# Editing a minibinder against Listeria Lin0091

The target was the Lin0091 protein from Listeria.

Target sequence: MREIEYRAFVKETKKMLPVTDLCFNETESVGVSGCGNPYCTMCVDWYNFDDVLLMQYTEREDINNNKIFEKDIATCQFFDKKITGVIEFIEFMWAVIDHKNQRLYQLNEVSNIEVVGNVEENPELLEVSE

Starting binder sequence: NEVERKTAELKEQKAVIDILAEKGFTEEAELLQSVYDEAMESRGDKKKFMRLYIKFMISSKKFMAQLQ

The predicted pose of the binder on its target:
């Protein structure tokens, strides 16, 4: 059985928060935990889907036991190469996309994965030095 | 209009606050009362009102489930 988990980047507050609810039958809205605890019922705030960026859990953890989510920026190793890239779901697989070198690596073929940020909170980690 | 209809629904469900308070769920009752009051103040702002309406309705269902 697949683990289903999301986080949401709330555009107006610039906060990355756990998703607690998805509502499809009335307003297409997402409930997020304002306090950061995914099980808290007291601090759930609601946003329309257009007001957030939803990011899926890959069902993988990094070397520090952090969950790896869509749009995370991670460092990892492929053979003797050290890679930095963005976690994306593409062509039915999770991948590390190294935009600087125009390379794609399957998430299951790299090692020593470490999440260092994400594209919404840490865009500076993707800056090209040219 | 939609805000008027949802306001009527909130008023019908307000009794949940009293039920929770009587059963000893005072923090939950206080939250719902605060959300209710803010929703009523926000009826001129449809986007904000709808967020508070959803929060009230879903939170009240979750809190009432604790009474089983």
């Amino acid at each position: 059985m697949r683990e289903i988990e999301y986080r949401a980047f709330v555009k107006e507050t610039k906060k990355m928060l756990p998703v607690t609810d998805l509502c499809f039958n009335e307003t297409e809205s997402v409930g997020v935990s304002g306090c950061g605890n995914p099980y808290c019922t007291m601090c759930v705030d609601w946003y329309n889907f257009d007001d957030v960026l939803l990011m899926q859990y890959t069902e993988r953890e990094d070397i520090n036991n952090n969950k790896i989510f869509e749009k995370d920026i991670a460092t990892c190793q492929f053979f003797d190469k050290k890679i930095t890239g963005v976690i994306e779901f593409i062509e039915f697989m999770w991948a590390v996309i190294d935009h600087k070198n125009q390379r794609l690596y399957q998430l299951n073929e790299v090692s020593n994965i470490e999440v260092v940020g994400n594209v919404e909170e840490n865009p500076e980690l993707l800056e090209v030095s040219e | 209009n939609e805000v008027e209809r949802k306001t009527a629904e909130l008023k019908e469900q307000k009794a949940v606050i009293d039920i929770l308070a009587e059963k000893g769920f005072t923090e939950e009752a206080e939250l719902l009362q605060s959300v209710y009051d803010e929703a009523m103040e926000s009826r001129g702002d449809k986007k904000k009102f709808m967020r508070l309406y959803i929060k009230f309705m879903i939170s009240s269902k979750k809190f009432m489930a604790q009474l089983q």

All structures and changes in binding described here were computed predictions, and none was checked by experiment.

## Trial 1: K47H

The starting design served as the first reference, the best design so far against which an edit was judged. K47H changed a lysine in binder helix 3 that formed a salt bridge with target D51. The edit was predicted to be harmful and was dropped. The variant could not be placed reliably on the target, but histidine, shorter and mostly uncharged, probably could not maintain the bridge.

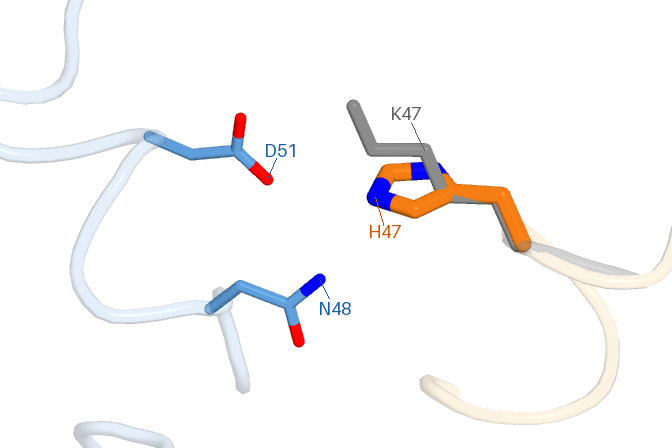
K47H, overlaid on the reference pose near target N48 and D51, with the old side chain in gray, the new one in orange and target residues in blue. Dashes in these pictures mark polar contacts in a single prediction; a bond that most other predictions lack is treated as absent in the text.

## Trial 2: I54K

Binder I54, in helix 3, rested against target T27 and W46, and I54K replaced it with lysine. The variant was predicted to bind more weakly, so the reference stood. Its position on the target was uncertain. A likely cost was putting a charged group where a nonpolar side chain had covered part of the tryptophan ring.

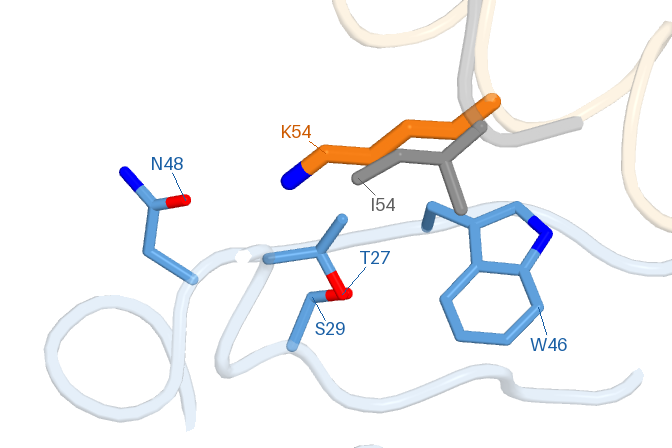
I54K with target T27, S29, W46 and N48.

## Trial 3: E28V

E28V put valine in binder helix 2, replacing a glutamate that only grazed target M42. The predicted effect was negative, and the edit was discarded. No dependable model of the complex emerged, and the faint original contact explained little. Valine branches at its beta carbon, close to the backbone, and may have suited the helix poorly.

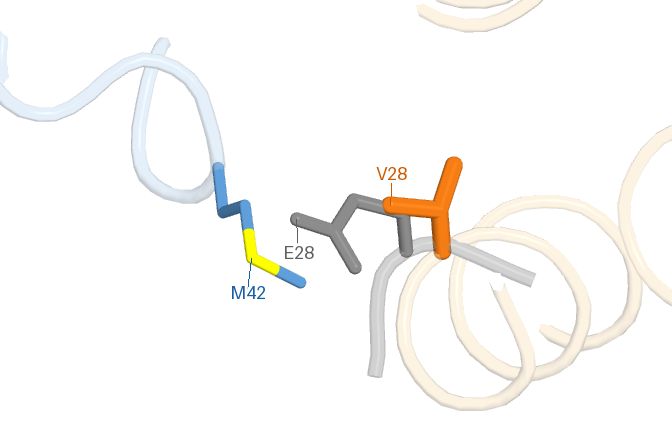
E28V beside target M42.

## Trial 4: Q66E

Near the end of helix 3, binder Q66 had no lasting contact with the target. Q66E, which added a negative charge there, was predicted to be harmless but brought no gain, and it was not kept. The glutamate just brushed target T41, suggesting that the position was too peripheral for this change to matter.

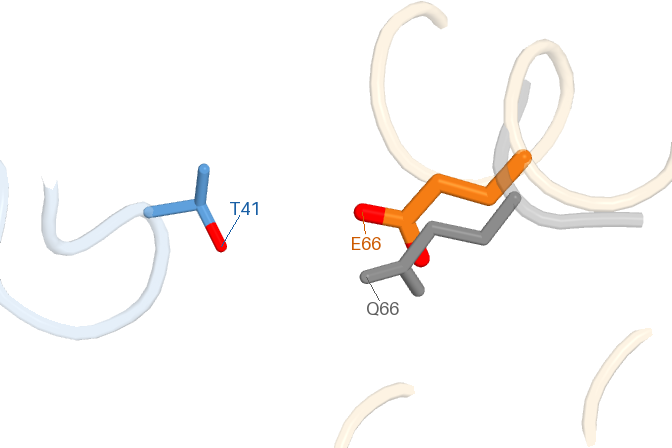
Q66E near target T41.

## Trial 5: M50R

M50R replaced a methionine in binder helix 3 that lightly touched target T27. The variant came out about level in the prediction, leaving the reference unchanged. The arginine made hydrogen bonds to target S29 and N48 and to the backbone of T27, while binder I54 lost its packing against T27. That loss, along with the cost of stripping water from polar groups, may have offset the new bonds.

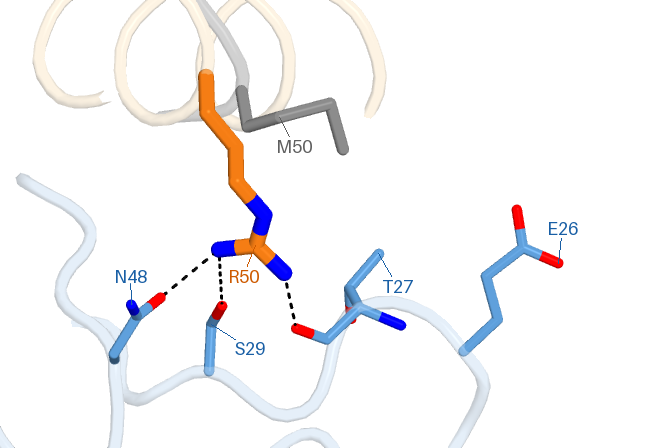
M50R with target E26, T27, S29 and N48.

## Trial 6: I58Y

Binder I58, in helix 3, lay against target W46, and I58Y exchanged it for tyrosine. This variant was predicted to bind more tightly and became the reference. The tyrosine kept the contact with W46 and also reached target C23. Its broad aromatic ring probably covered this largely nonpolar patch on the target's strands more fully than isoleucine had.

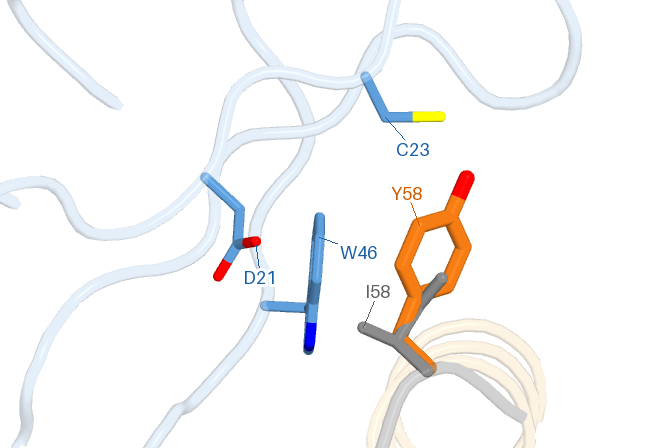
I58Y with target D21, C23 and W46.

## Trial 7: R51H

In the new reference, binder R51 of helix 3 formed salt bridges with target E12 and D51 and leaned on target Y47. R51H came out far behind in the prediction and was set aside. No trustworthy bound arrangement was found. Histidine presumably lacked both the reach and the steady positive charge needed to engage these acidic residues.

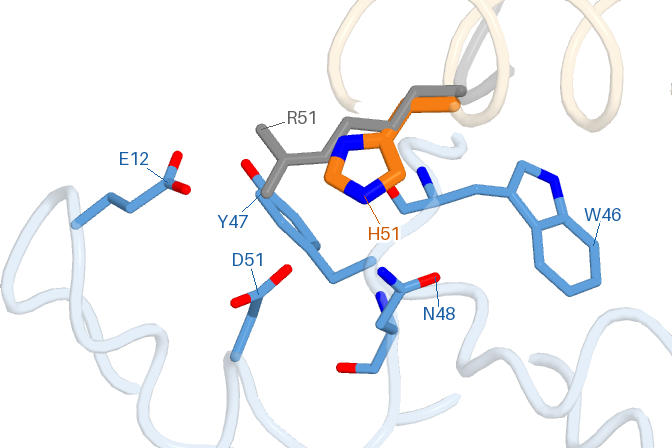
R51H with target E12, W46, Y47, N48 and D51.

## Trial 8: R51A

R51A cut the same binder arginine back to a methyl group, removing the atoms that met target E12, D51 and Y47. By the model, the variant was much less likely to bind, and arginine stayed. Its contacts could not be established. With both histidine and alanine faring badly, the loss of arginine's interactions seemed a better explanation than a clash from the replacement.

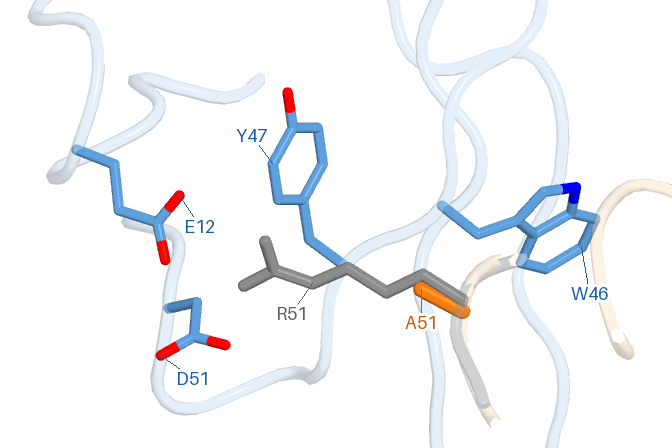
R51A with target E12, W46, Y47 and D51.

## Trial 9: L31V

Binder L31, in helix 2, sat against target M42, and L31V shortened it. The prediction was for weaker binding, so leucine was retained. Valine still met M42, and binder E28 now packed against that methionine too. The contacts alone did not explain the decline, though a poorer fit or valine's lower preference for helices might have contributed.

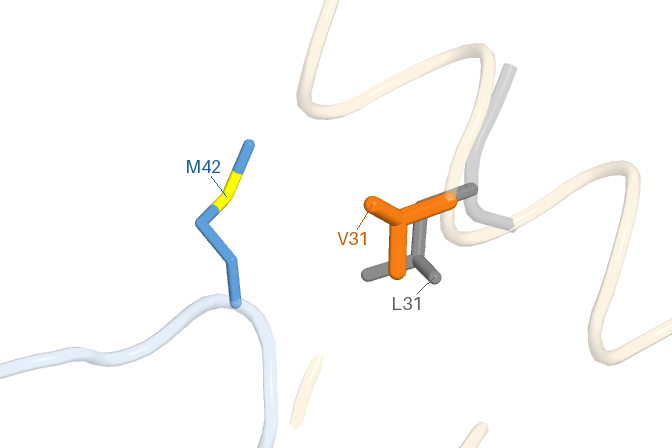
L31V beside target M42.

## Trial 10: Y58L

Y58L substituted leucine for the binder tyrosine that covered target C23 and W46. The predicted effect was strongly negative, and tyrosine remained. The model could not settle on a placement for the variant. Since tyrosine outperformed both isoleucine and leucine, this site appeared to favor a large, flat ring over hydrophobic character alone.

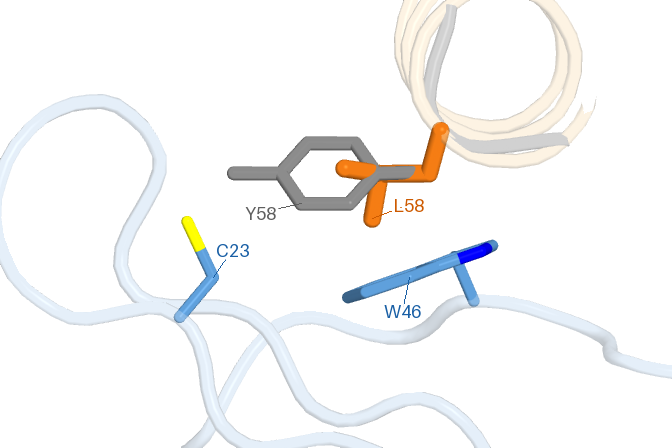
Y58L, overlaid on the reference pose, with target C23 and W46.

## Trial 11: E28N

E28N placed asparagine at the helix 2 position where the binder's glutamate skimmed target M42. Predicted binding was essentially unchanged, and the edit was not adopted. Asparagine touched M42 just as lightly. The negative charge therefore seemed dispensable, and the earlier setback with valine more likely arose from its branching or its nonpolar character.

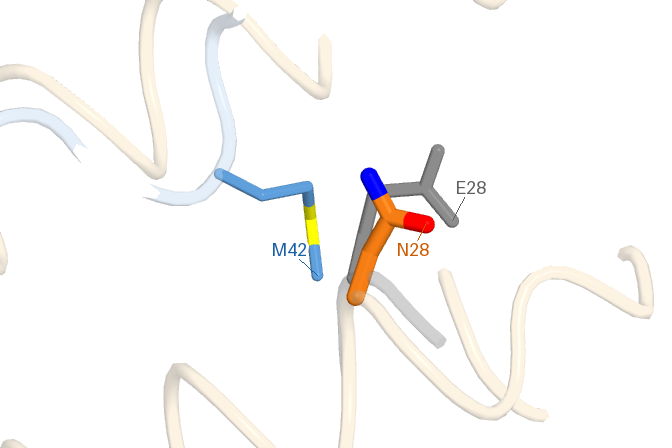
E28N beside target M42.

## Trial 12: L31I

L31I swapped the binder leucine that contacted target M42 for its isomer, isoleucine. The variant came out behind in the prediction and was dropped. Contact with M42 persisted and binder E28 joined in, but binder K6 lost a salt bridge with target E26. Isoleucine matches leucine in size and shares valine's beta branch, so shape or helix preference was the likelier problem for both replacements.

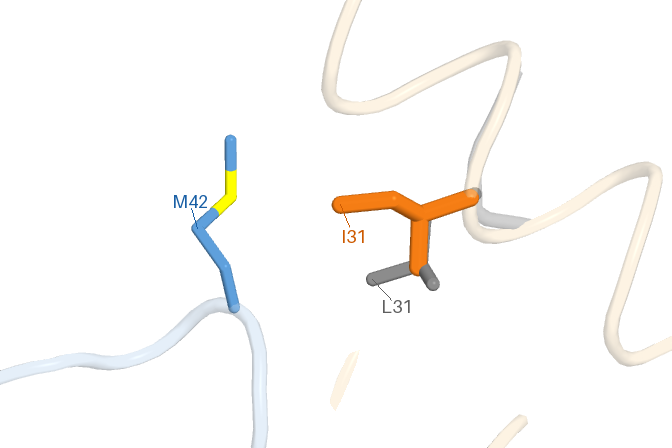
L31I beside target M42.

## Trial 13: E2K

E2K reversed the charge of a residue in binder helix 1 that made no consistent contact with the target. The edit was predicted to be helpful and joined I58Y in the reference. The lysine found no steady partner either, so direct contacts did not account for the gain. It may have improved long-range attraction to the target, which carries a net negative charge.

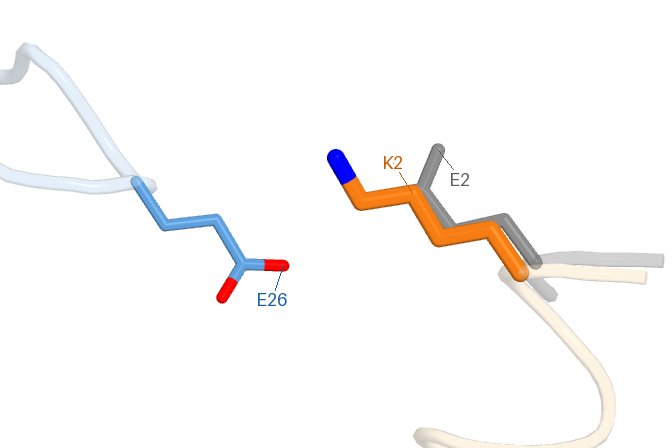
E2K with target E26.

## Trial 14: K62P

Binder K62, in helix 3, formed a salt bridge with target D21, and K62P replaced it with proline. The variant was predicted to bind far more weakly and was rejected. Its bound structure remained unclear. Proline removed the charge and, having no backbone amide hydrogen to donate, probably also distorted the helix that carried most of the interface.

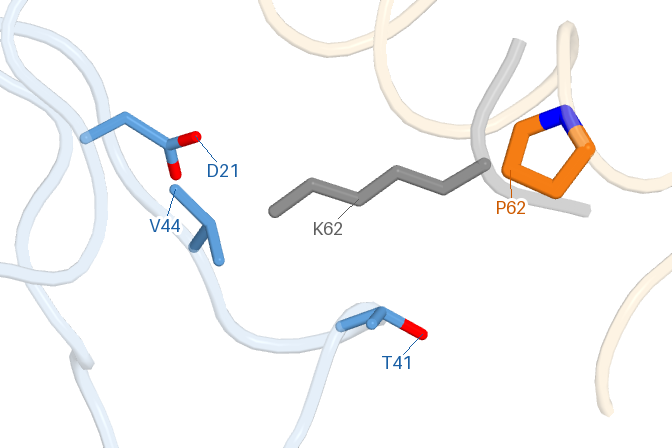
K62P with target D21, T41 and V44.

## Trial 15: I54M

I54M introduced methionine where the binder's isoleucine met target T27 and W46. It came out ahead in the prediction and was carried forward with E2K and I58Y. Methionine preserved those contacts and extended to target C23, while binder K55 gained a hydrogen bond to the backbone of target V44. A flexible, nonpolar chain probably followed this surface better than isoleucine, without the charge that lysine had brought.

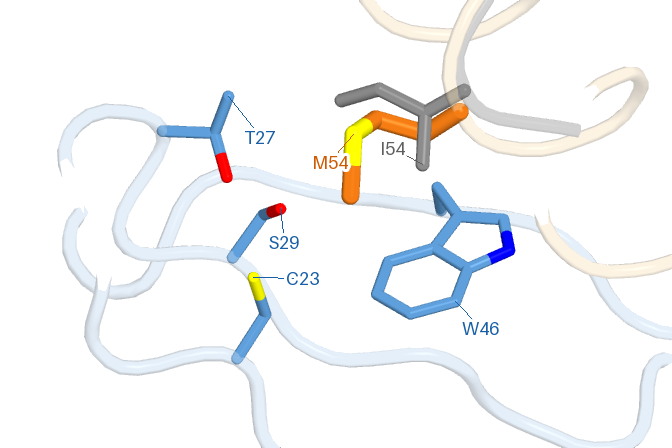
I54M with target C23, T27, S29 and W46.

## Trial 16: F63S

The ring of binder F63, in helix 3, lay against target T41 and M42. F63S, which replaced it with a small polar group, was predicted to be very harmful and was not kept. Serine hardly reached M42. Binder M54 also lost contact with target C23, and binder K62 lost its bridge to target D21.

In exchange, binder K55 hydrogen-bonded to the backbone of target M42, and binder Y58 both packed against and hydrogen-bonded to target D21. The interface seemed to have shifted without making up for the missing ring.

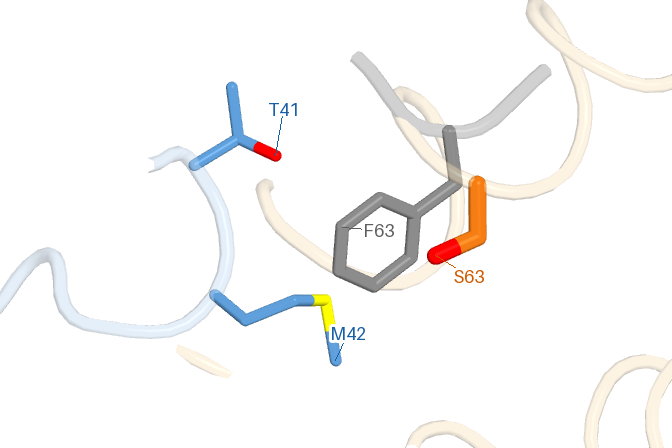
F63S with target T41 and M42.

## Trial 17: K55H

K55H altered the lysine in binder helix 3 that paired with target D45 and hydrogen-bonded to the backbone of target V44. The model made binding much less likely, so the reference was retained. Histidine formed neither interaction and only brushed target M42, V44 and W46, although binder M54 gained contact with target S29. Lysine's length and charged tip were probably both important here.

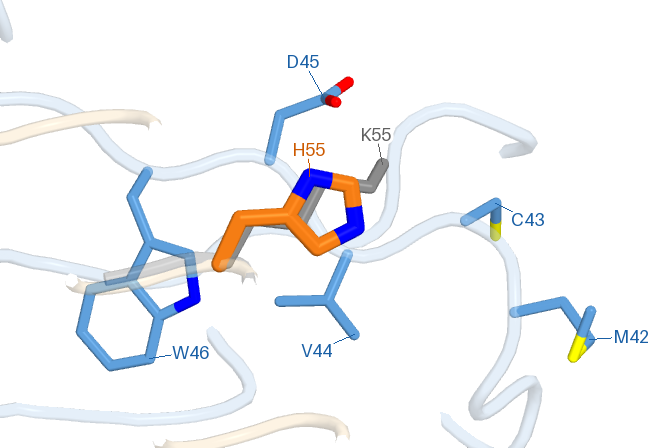
K55H with target M42, C43, V44, D45 and W46.

## Trial 18: F63Y

F63Y added a hydroxyl to the binder ring that rested on target T41 and M42. The predicted effect was large and negative, and phenylalanine stayed. Tyrosine still packed against M42 but no longer against T41, while binder M54 picked up target S29. The hydroxyl may have been too bulky or too polar for the site. Taken with serine, this suggested a preference for a closely fitting, wholly nonpolar ring.

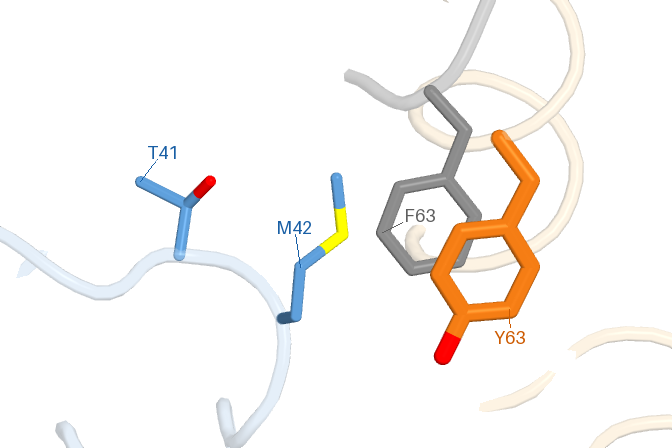
F63Y with target T41 and M42.

## The final design

The best design was the one from trial 15, carrying E2K, I54M and I58Y. It came out far ahead of the starting design in the prediction, and its interface was modelled with confidence.

Final binder sequence: NKVERKTAELKEQKAVIDILAEKGFTEEAELLQSVYDEAMESRGDKKKFMRLYMKFMYSSKKFMAQLQ

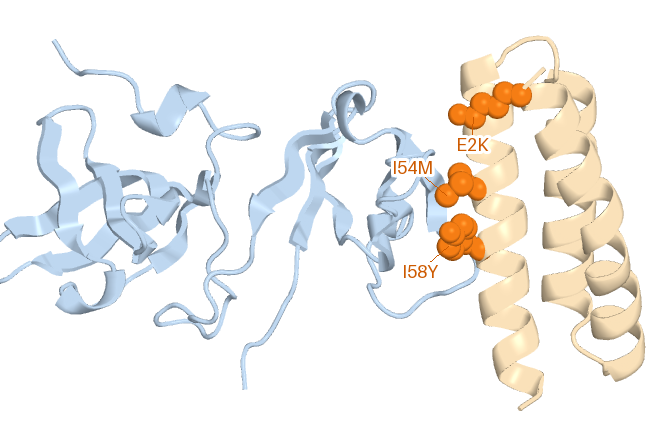
The final complex, with the target in pale blue, the binder in pale orange and the side chains that differ from the start as orange spheres.

## What this target wants from a binder

The predictions favored nonpolar packing around target W46 and M42, supplied mostly by binder helix 3. At W46, the best residues tried were a flexible methionine at binder position 54, which also reached target C23 and T27, and an aromatic tyrosine at 58. At M42, they were phenylalanine at binder position 63 and leucine at 31 in helix 2.

Around these patches, the predictions favored long, positively charged side chains facing the target's acids. Binder R51 paired with target E12 and D51, binder K55 with target D45, and binder K47 with target D51. Binder K62 and K6 bridged to target D21 and E26 respectively, though no trial isolated the value of those charges. Lysine was also preferred to glutamate at binder position 2, despite having no steady contact.

On the binder, the predictions disfavored histidine in place of the basic residues at 47, 51 and 55, alanine at 51, lysine at 54, and proline at 62. They also went against beta-branched residues at 28 and 31, loss of the ring at 58 or 63, and an added hydroxyl at 63. Positions 28, 50 and 66 tolerated the polar replacements tried, but even the new hydrogen bonds from position 50 brought no predicted gain in binding.